Side-chain replacements in a minibinder against a winged helix DNA-binding protein

The target is a winged helix DNA-binding protein from Sphingomonas, or possibly one domain of it.

Target sequence: MQSPELRTRVDEALGRCLKAVLSDNPGVSTVTQFVRAELKARACRGQIFDTDLFRDPAWDMLLDLYDAHSAGRVISVSSLCIAANVPATTGLRYVAAMEREGLVSRRRDKSDHRRVLIEASPSALAGVERVALRFAQAT

Starting binder: GPDDGKIPLSMPQILRLVRLSVMAAKEIVRDYTADLGPGEKERKKEEIKRLVLEDMRRKAEATVTREDARIIMRILRRALRIHL

None of these binders was made or assayed, so all structures and effects on binding are predictions.

The first variant of the binder, Leu15Ala+Val22Met, is predicted to be tolerated. Both positions lie in the binder's first helix. Leu15 rests against target Ala83, whereas alanine only grazes Ala83 and Asp64, and Met22 meets target Ile82 just as valine does. Replacements are carried forward only when they bring a gain, so the starting design remains the reference for comparison.

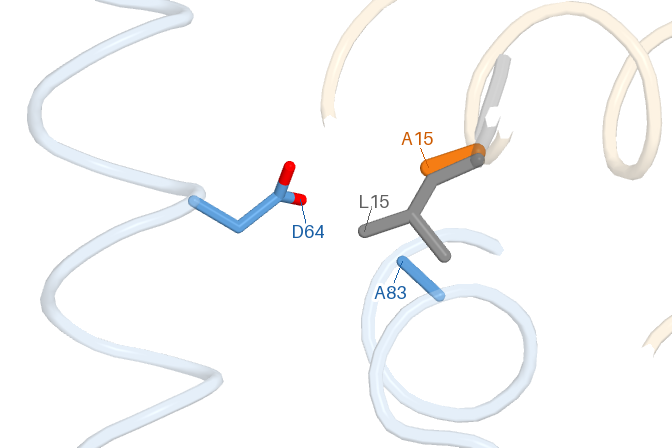
Leu15Ala near target Asp64 and Ala83, with the old side chain gray, the new one orange and target residues blue. Throughout, dashed lines are the polar contacts of just the one model drawn; only those that persist from model to model count as bonds in the text.

Leu15Ala+Ile75Phe makes no clear predicted difference. Here Ala15 keeps the contact with target Ala83. In the third helix, Ile75 hardly reaches target Asn85, while Phe75 lies against Ala43 and Asn85 and hydrogen-bonds to the latter through its backbone. Binder Glu47 meanwhile loses touch with target Leu6.

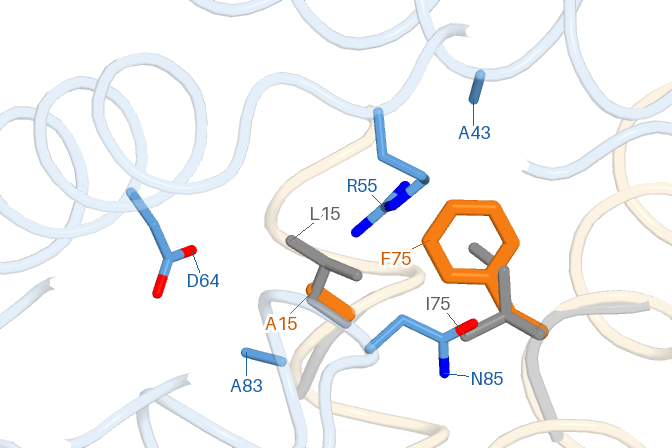
Ile75Phe and Leu15Ala with target Ala43, Ala83 and Asn85.

Ile71Leu+Arg78Gln is predicted to be neutral. Leucine shifts the contact at position 71 from target Lys40 to Ala43 and Gln47. Gln78 hydrogen-bonds to target Asn85 but gives up arginine's salt bridge with Asp52. It also removes a positive charge from beside target Arg55, so lost attraction and relieved repulsion may cancel.

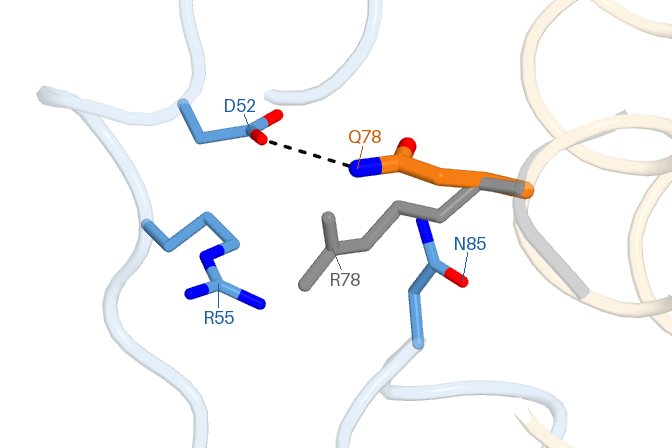
Arg78Gln among target Asp52, Arg55 and Asn85.

With Arg19Gln+Arg58Lys, predicted binding is essentially unchanged. Arg19 only skims target Ser79 and Ile82, and glutamine makes a hydrogen bond to Ser79. In the second helix, Lys58 fails to keep arginine's salt bridge with target Asp11 and finds no lasting partner. Conserving a charge does not guarantee conserving its contact.

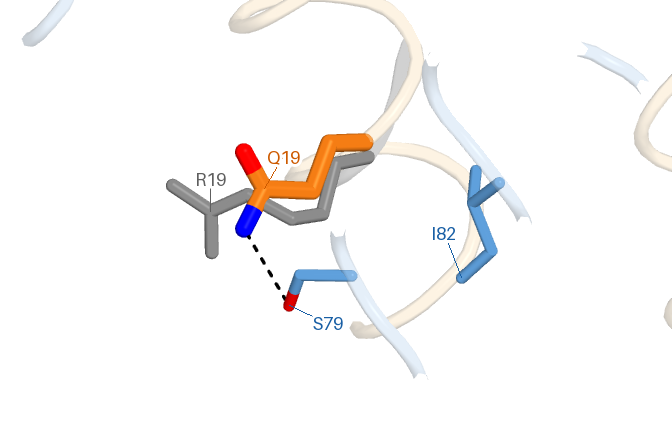
Arg19Gln beside target Ser79 and Ile82.

Arg78Gln+Ile82Ala is predicted to be tolerated. Gln78 stays against target Asn85 without the bridge to Asp52, and Ala82 largely withdraws from target Pro87. Elsewhere, binder Leu51 and His83 pick up target Gln2 and Ala88, respectively. The Arg78 salt bridge again looks dispensable.

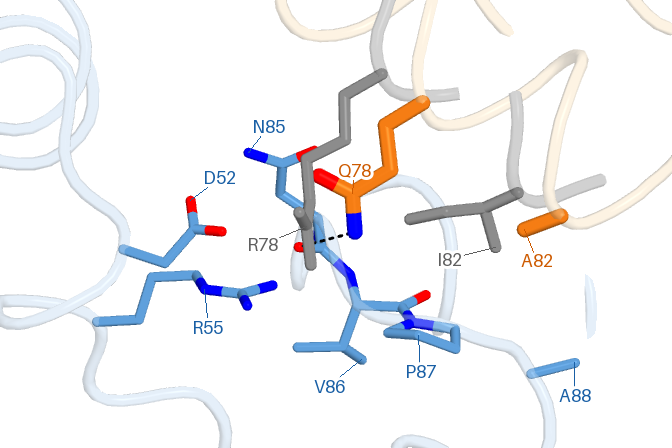
Arg78Gln and Ile82Ala with target Asp52, Asn85 and Pro87.

Arg19Tyr+Ser21Lys gives a predicted loss and is set aside. Both replacements turn marginal contacts into fuller ones, Tyr19 with target Ser79 and Ile82, and Lys21 with target Leu14 and Cys17. However, binder Lys59 loses its hydrogen bond to the backbone of target Asp11. A long, charged side chain may sit poorly on the nonpolar patch around Leu14, though the tyrosine could equally be responsible.

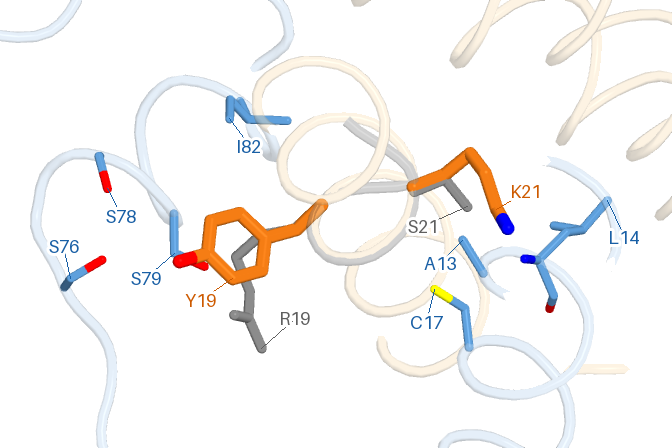
Arg19Tyr and Ser21Lys with target Leu14, Cys17, Ser79 and Ile82.

Leu9Val+Arg16Glu leaves the prediction about level. Binder residue 9, in the opening loop, hydrogen-bonds to target Lys40 through its backbone, which valine preserves. Arg16 pairs with target Asp24 and bonds to the backbone of Ala20, but lies close to the like-charged Arg73. Glutamate trades these for a salt bridge with Arg73 and still touches Val21. With both charges on offer, this site can apparently accommodate either sign.

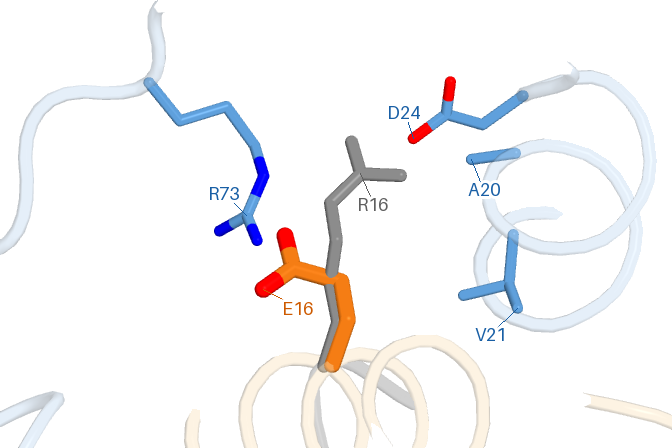
Arg16Glu among target Ala20, Val21, Asp24 and Arg73.

For Tyr32Phe+Lys59Arg+Arg78Pro, neither gain nor loss is predicted. Phe32 adds target Glu5 and Arg9 to the existing Leu6 contact. Arg59 keeps lysine's polar bonds to target Asp11 and extends to Leu18. Pro78 retains only a contact with target Asn85, and although proline usually strains a helix, the combination shows no net cost.

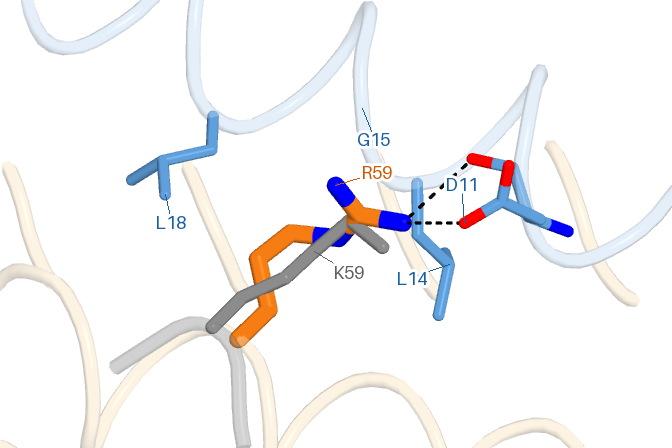
Lys59Arg with target Asp11, Leu14, Gly15 and Leu18.

Ala24Val+Val52Ile is also neutral in the prediction. Val24 firms up a glancing contact with target Ala13, and Ile52 covers target Val10 and Leu14 as valine does. Contacts with target Arg36 and Leu6 slip elsewhere, and the extra hydrophobic bulk brings no evident benefit.

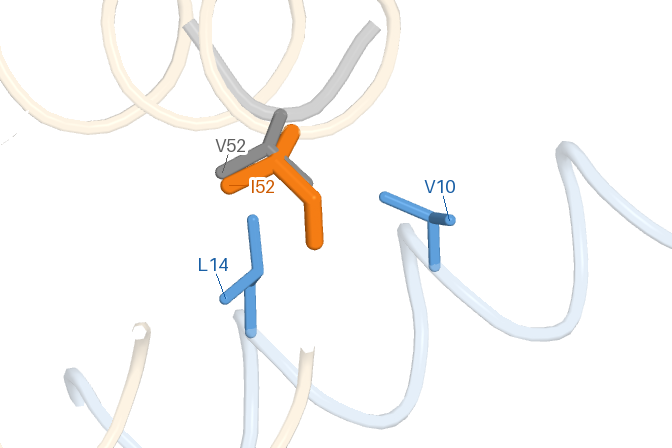
Val52Ile opposite target Val10 and Leu14.

Tyr32Leu+Glu47Gln is predicted to be tolerated. Leu32 touches target Met1 where tyrosine touches Leu6. Gln47 remains on target Leu6 but drops glutamate's hydrogen bond to Ser3, suggesting that the exact arrangement at the target's amino terminus is not critical.

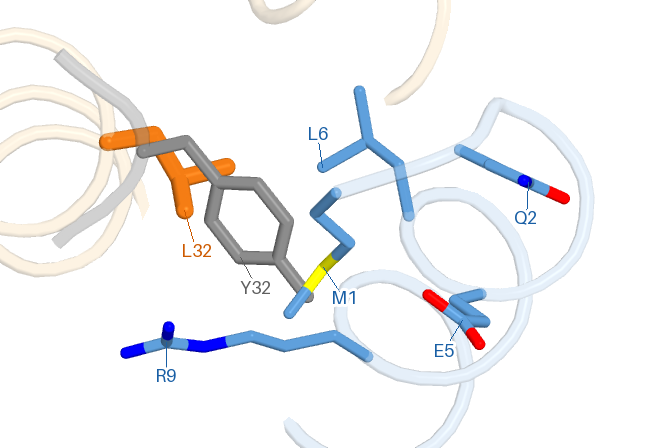
Tyr32Leu near target Met1, Leu6 and Arg9.

Asp55Glu+Thr63Val has little predicted effect. Asp55 lies against target Val10, Asp11 and Leu14, while glutamate keeps only the Val10 contact and still holds a negative charge near Asp11. Val63 extends threonine's contact with target Leu18 to include Leu22.

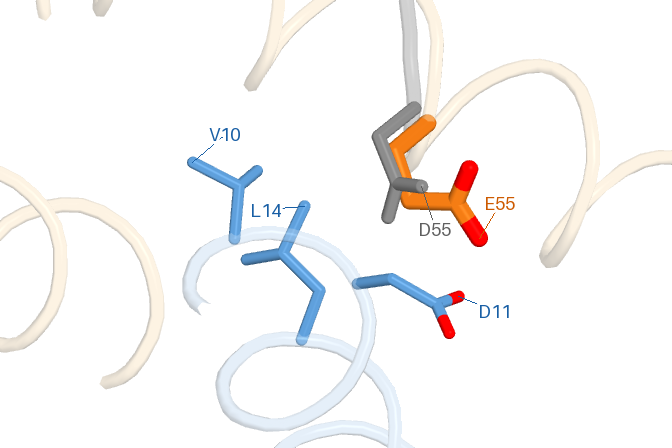
Asp55Glu beside target Val10, Asp11 and Leu14.

Glu47Lys+Lys59Ile is predicted to be tolerated, leaving the starting design as the reference. Lys47 lets go of target Ser3 and Leu6 and merely brushes Met1 and Gln2. Ile59 forfeits the salt bridge and hydrogen bond to target Asp11, settling on Leu14 and Leu18. Hydrophobic contact may compensate, but binder Val52 and Asp55 also lose contacts, so the neutral result is not fully explained.

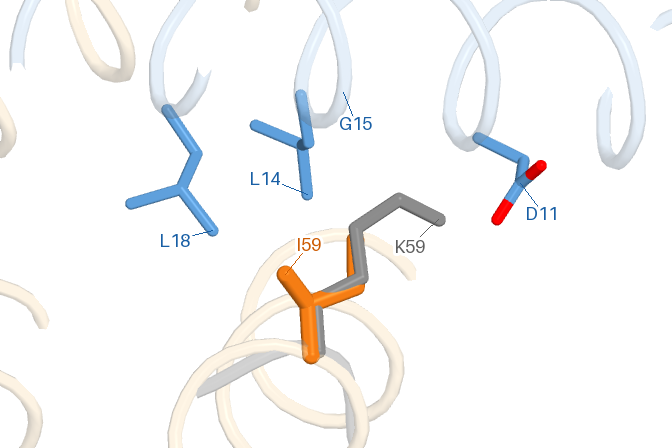
Lys59Ile with target Asp11, Leu14 and Leu18.

Leu51Met+Ile75Arg is predicted to be advantageous and becomes the reference. The flexible methionine keeps leucine's contacts with target Leu6 and Arg7 and adds Gln2 and Val10. Where Ile75 is scarcely engaged, arginine forms a salt bridge with target Asp60 and a hydrogen bond to the backbone of Ala83. The earlier Phe75 variant brings no gain, which hints that this site rewards polar reach more than bulk, although the two replacements cannot be separated here.

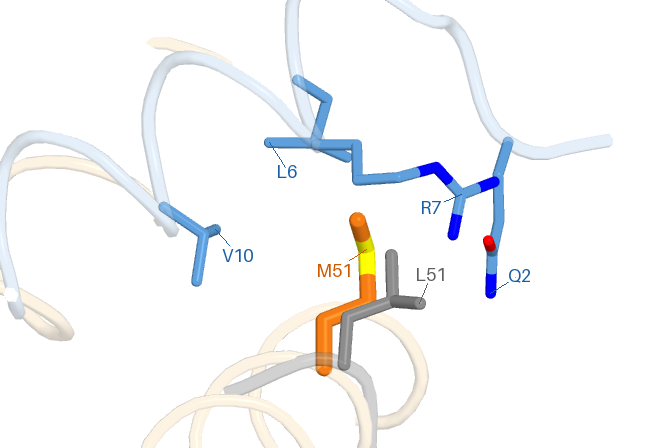
Leu51Met against target Gln2, Leu6, Arg7 and Val10.

On this background, Leu15Phe+Arg74Tyr+Arg78Tyr yields a predicted gain, and all three replacements join the reference. Leu15 by now rests on target Leu63, and phenylalanine spreads across Asp60, Leu63 and Asp64. Tyr74 preserves the contacts with target Gly46 and Gln47 and a hydrogen bond to the backbone of Thr51. Tyr78 stays against target Asp52, Arg55 and Asn85, and hydrogen-bonds to Arg55 where arginine faces it with a like charge. The salt bridges to Asp52 disappear, so broader aromatic contact and reduced repulsion plausibly outweigh them, with the credit belonging to the set.

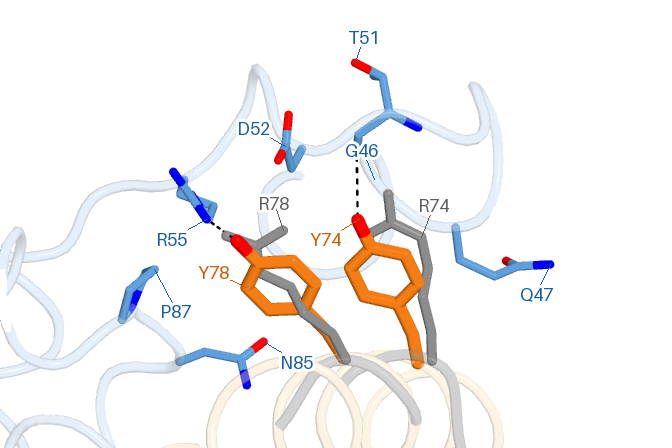
Arg74Tyr and Arg78Tyr with target Gly46, Gln47, Asp52, Arg55 and Asn85.

Phe15Tyr+Arg16Ile+Val18Ile is predicted to be damaging and is not kept. Tyr15 adds a hydrogen bond to target Asp60 and a contact with Ala83, while binder residue 18 stays at the fringe of target Ile82. Ile16 holds on to target Val21 but loses the Arg73 contact and the bond to the Ala20 backbone. Removing a polar side chain there is a plausible cause, though not an isolated one.

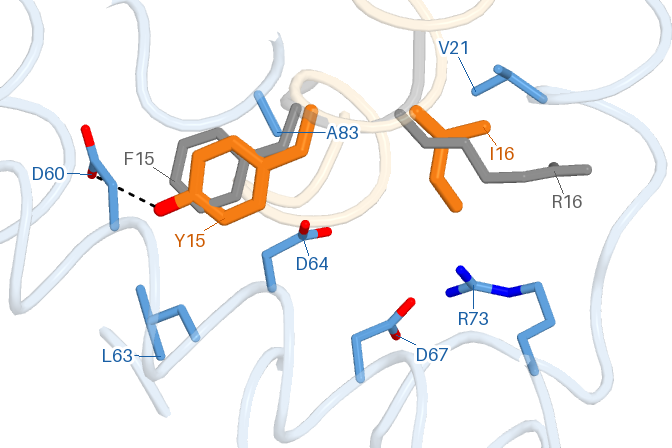
Phe15Tyr and Arg16Ile with target Val21, Asp60, Leu63 and Arg73.

A predicted gain follows from Tyr32Trp+Asp55Glu, which becomes the reference. The larger ring of Trp32 spans target Leu6 and Arg9, where tyrosine meets only Leu6. Glu55 leaves target Leu14 and remains near Asp11, but now reaches a salt bridge with Arg7, as does binder Glu54. Asp55Glu makes no such bridge in its earlier, neutral variant, so the benefit may come from tryptophan, from the changed surroundings of Glu55, or from both.

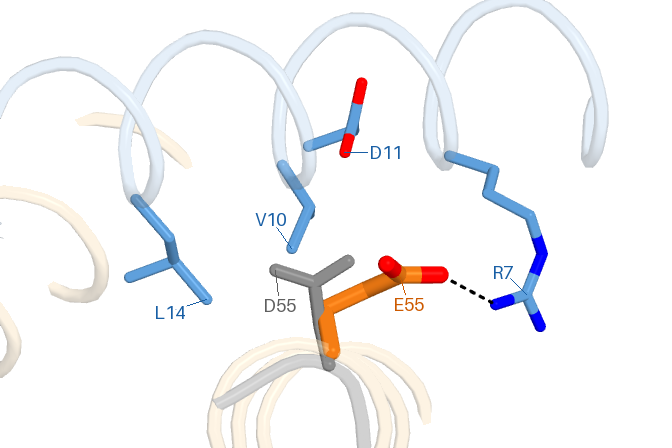
Asp55Glu with target Arg7, Val10, Asp11 and Leu14.

Arg16Leu+Lys44Ile+Lys59Arg produces a predicted loss, so the reference stands. Leu16 touches target Val21 and Arg73 but cannot bridge to Asp24 or bond to the Ala20 backbone. Ile44 loses lysine's faint contact with target Leu6, and Arg59 largely reproduces lysine's interactions with target Asp11, Leu14 and Gly15. Position 16 is the likeliest culprit, since both hydrophobic replacements occur in losing variants and glutamate in a tolerated one, but none is tested alone.

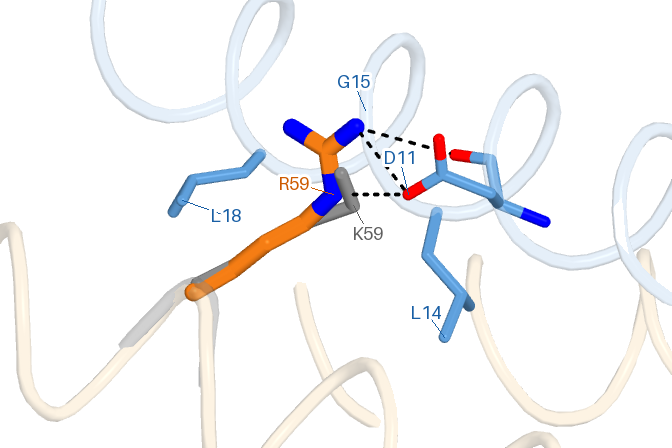
Lys59Arg beside target Asp11, Leu14 and Gly15.

The best design overall therefore carries Leu15Phe+Tyr32Trp+Leu51Met+Asp55Glu+Arg74Tyr+Ile75Arg+Arg78Tyr. It is predicted to be far better than the starting binder, and its interface is modelled with confidence.

Final binder: GPDDGKIPLSMPQIFRLVRLSVMAAKEIVRDWTADLGPGEKERKKEEIKRMVLEEMRRKAEATVTREDARIIMYRLRYALRIHL

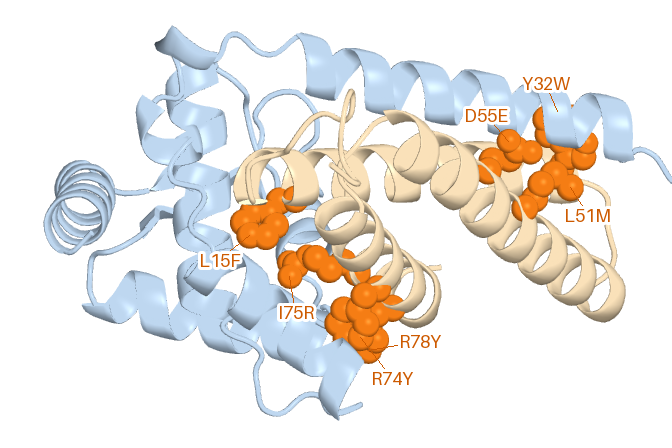
The final complex, with the target pale blue, the binder pale orange and side chains that differ from the start as orange spheres.

Along the target helix running from Leu6 to Leu22, the predictions favor a hydrophobic surface edged with charges. Binder Leu17, Leu20, Ile28, Ile48, Val52 and Met56 supply that surface, supplemented by a large aromatic at 32 and a flexible methionine at 51. Around it, binder acids at 27 and 31 meet target Arg9, those at 54 and 55 meet target Arg7, and bases at 58 and 59 meet target Asp11, although variants lacking either bridge to Asp11 are tolerated.

On the adjoining surface, the predictions favor phenylalanine at binder position 15 over target Leu63, arginine at 75 reaching target Asp60 and the Ala83 backbone, and tyrosines at 74 and 78 against target Gln47 and Arg55, respectively. These preferences emerge in combinations, so their individual weights are uncertain. Binder position 16, between target Asp24 and Arg73, appears to want a charged side chain. The predictions argue against the combinations that put an aliphatic residue there, and against pairing tyrosine at 19 with lysine at 21. Added contact alone is a poor guide to predicted gain, so size is best chosen together with the charges and hydrogen-bonding partners within reach.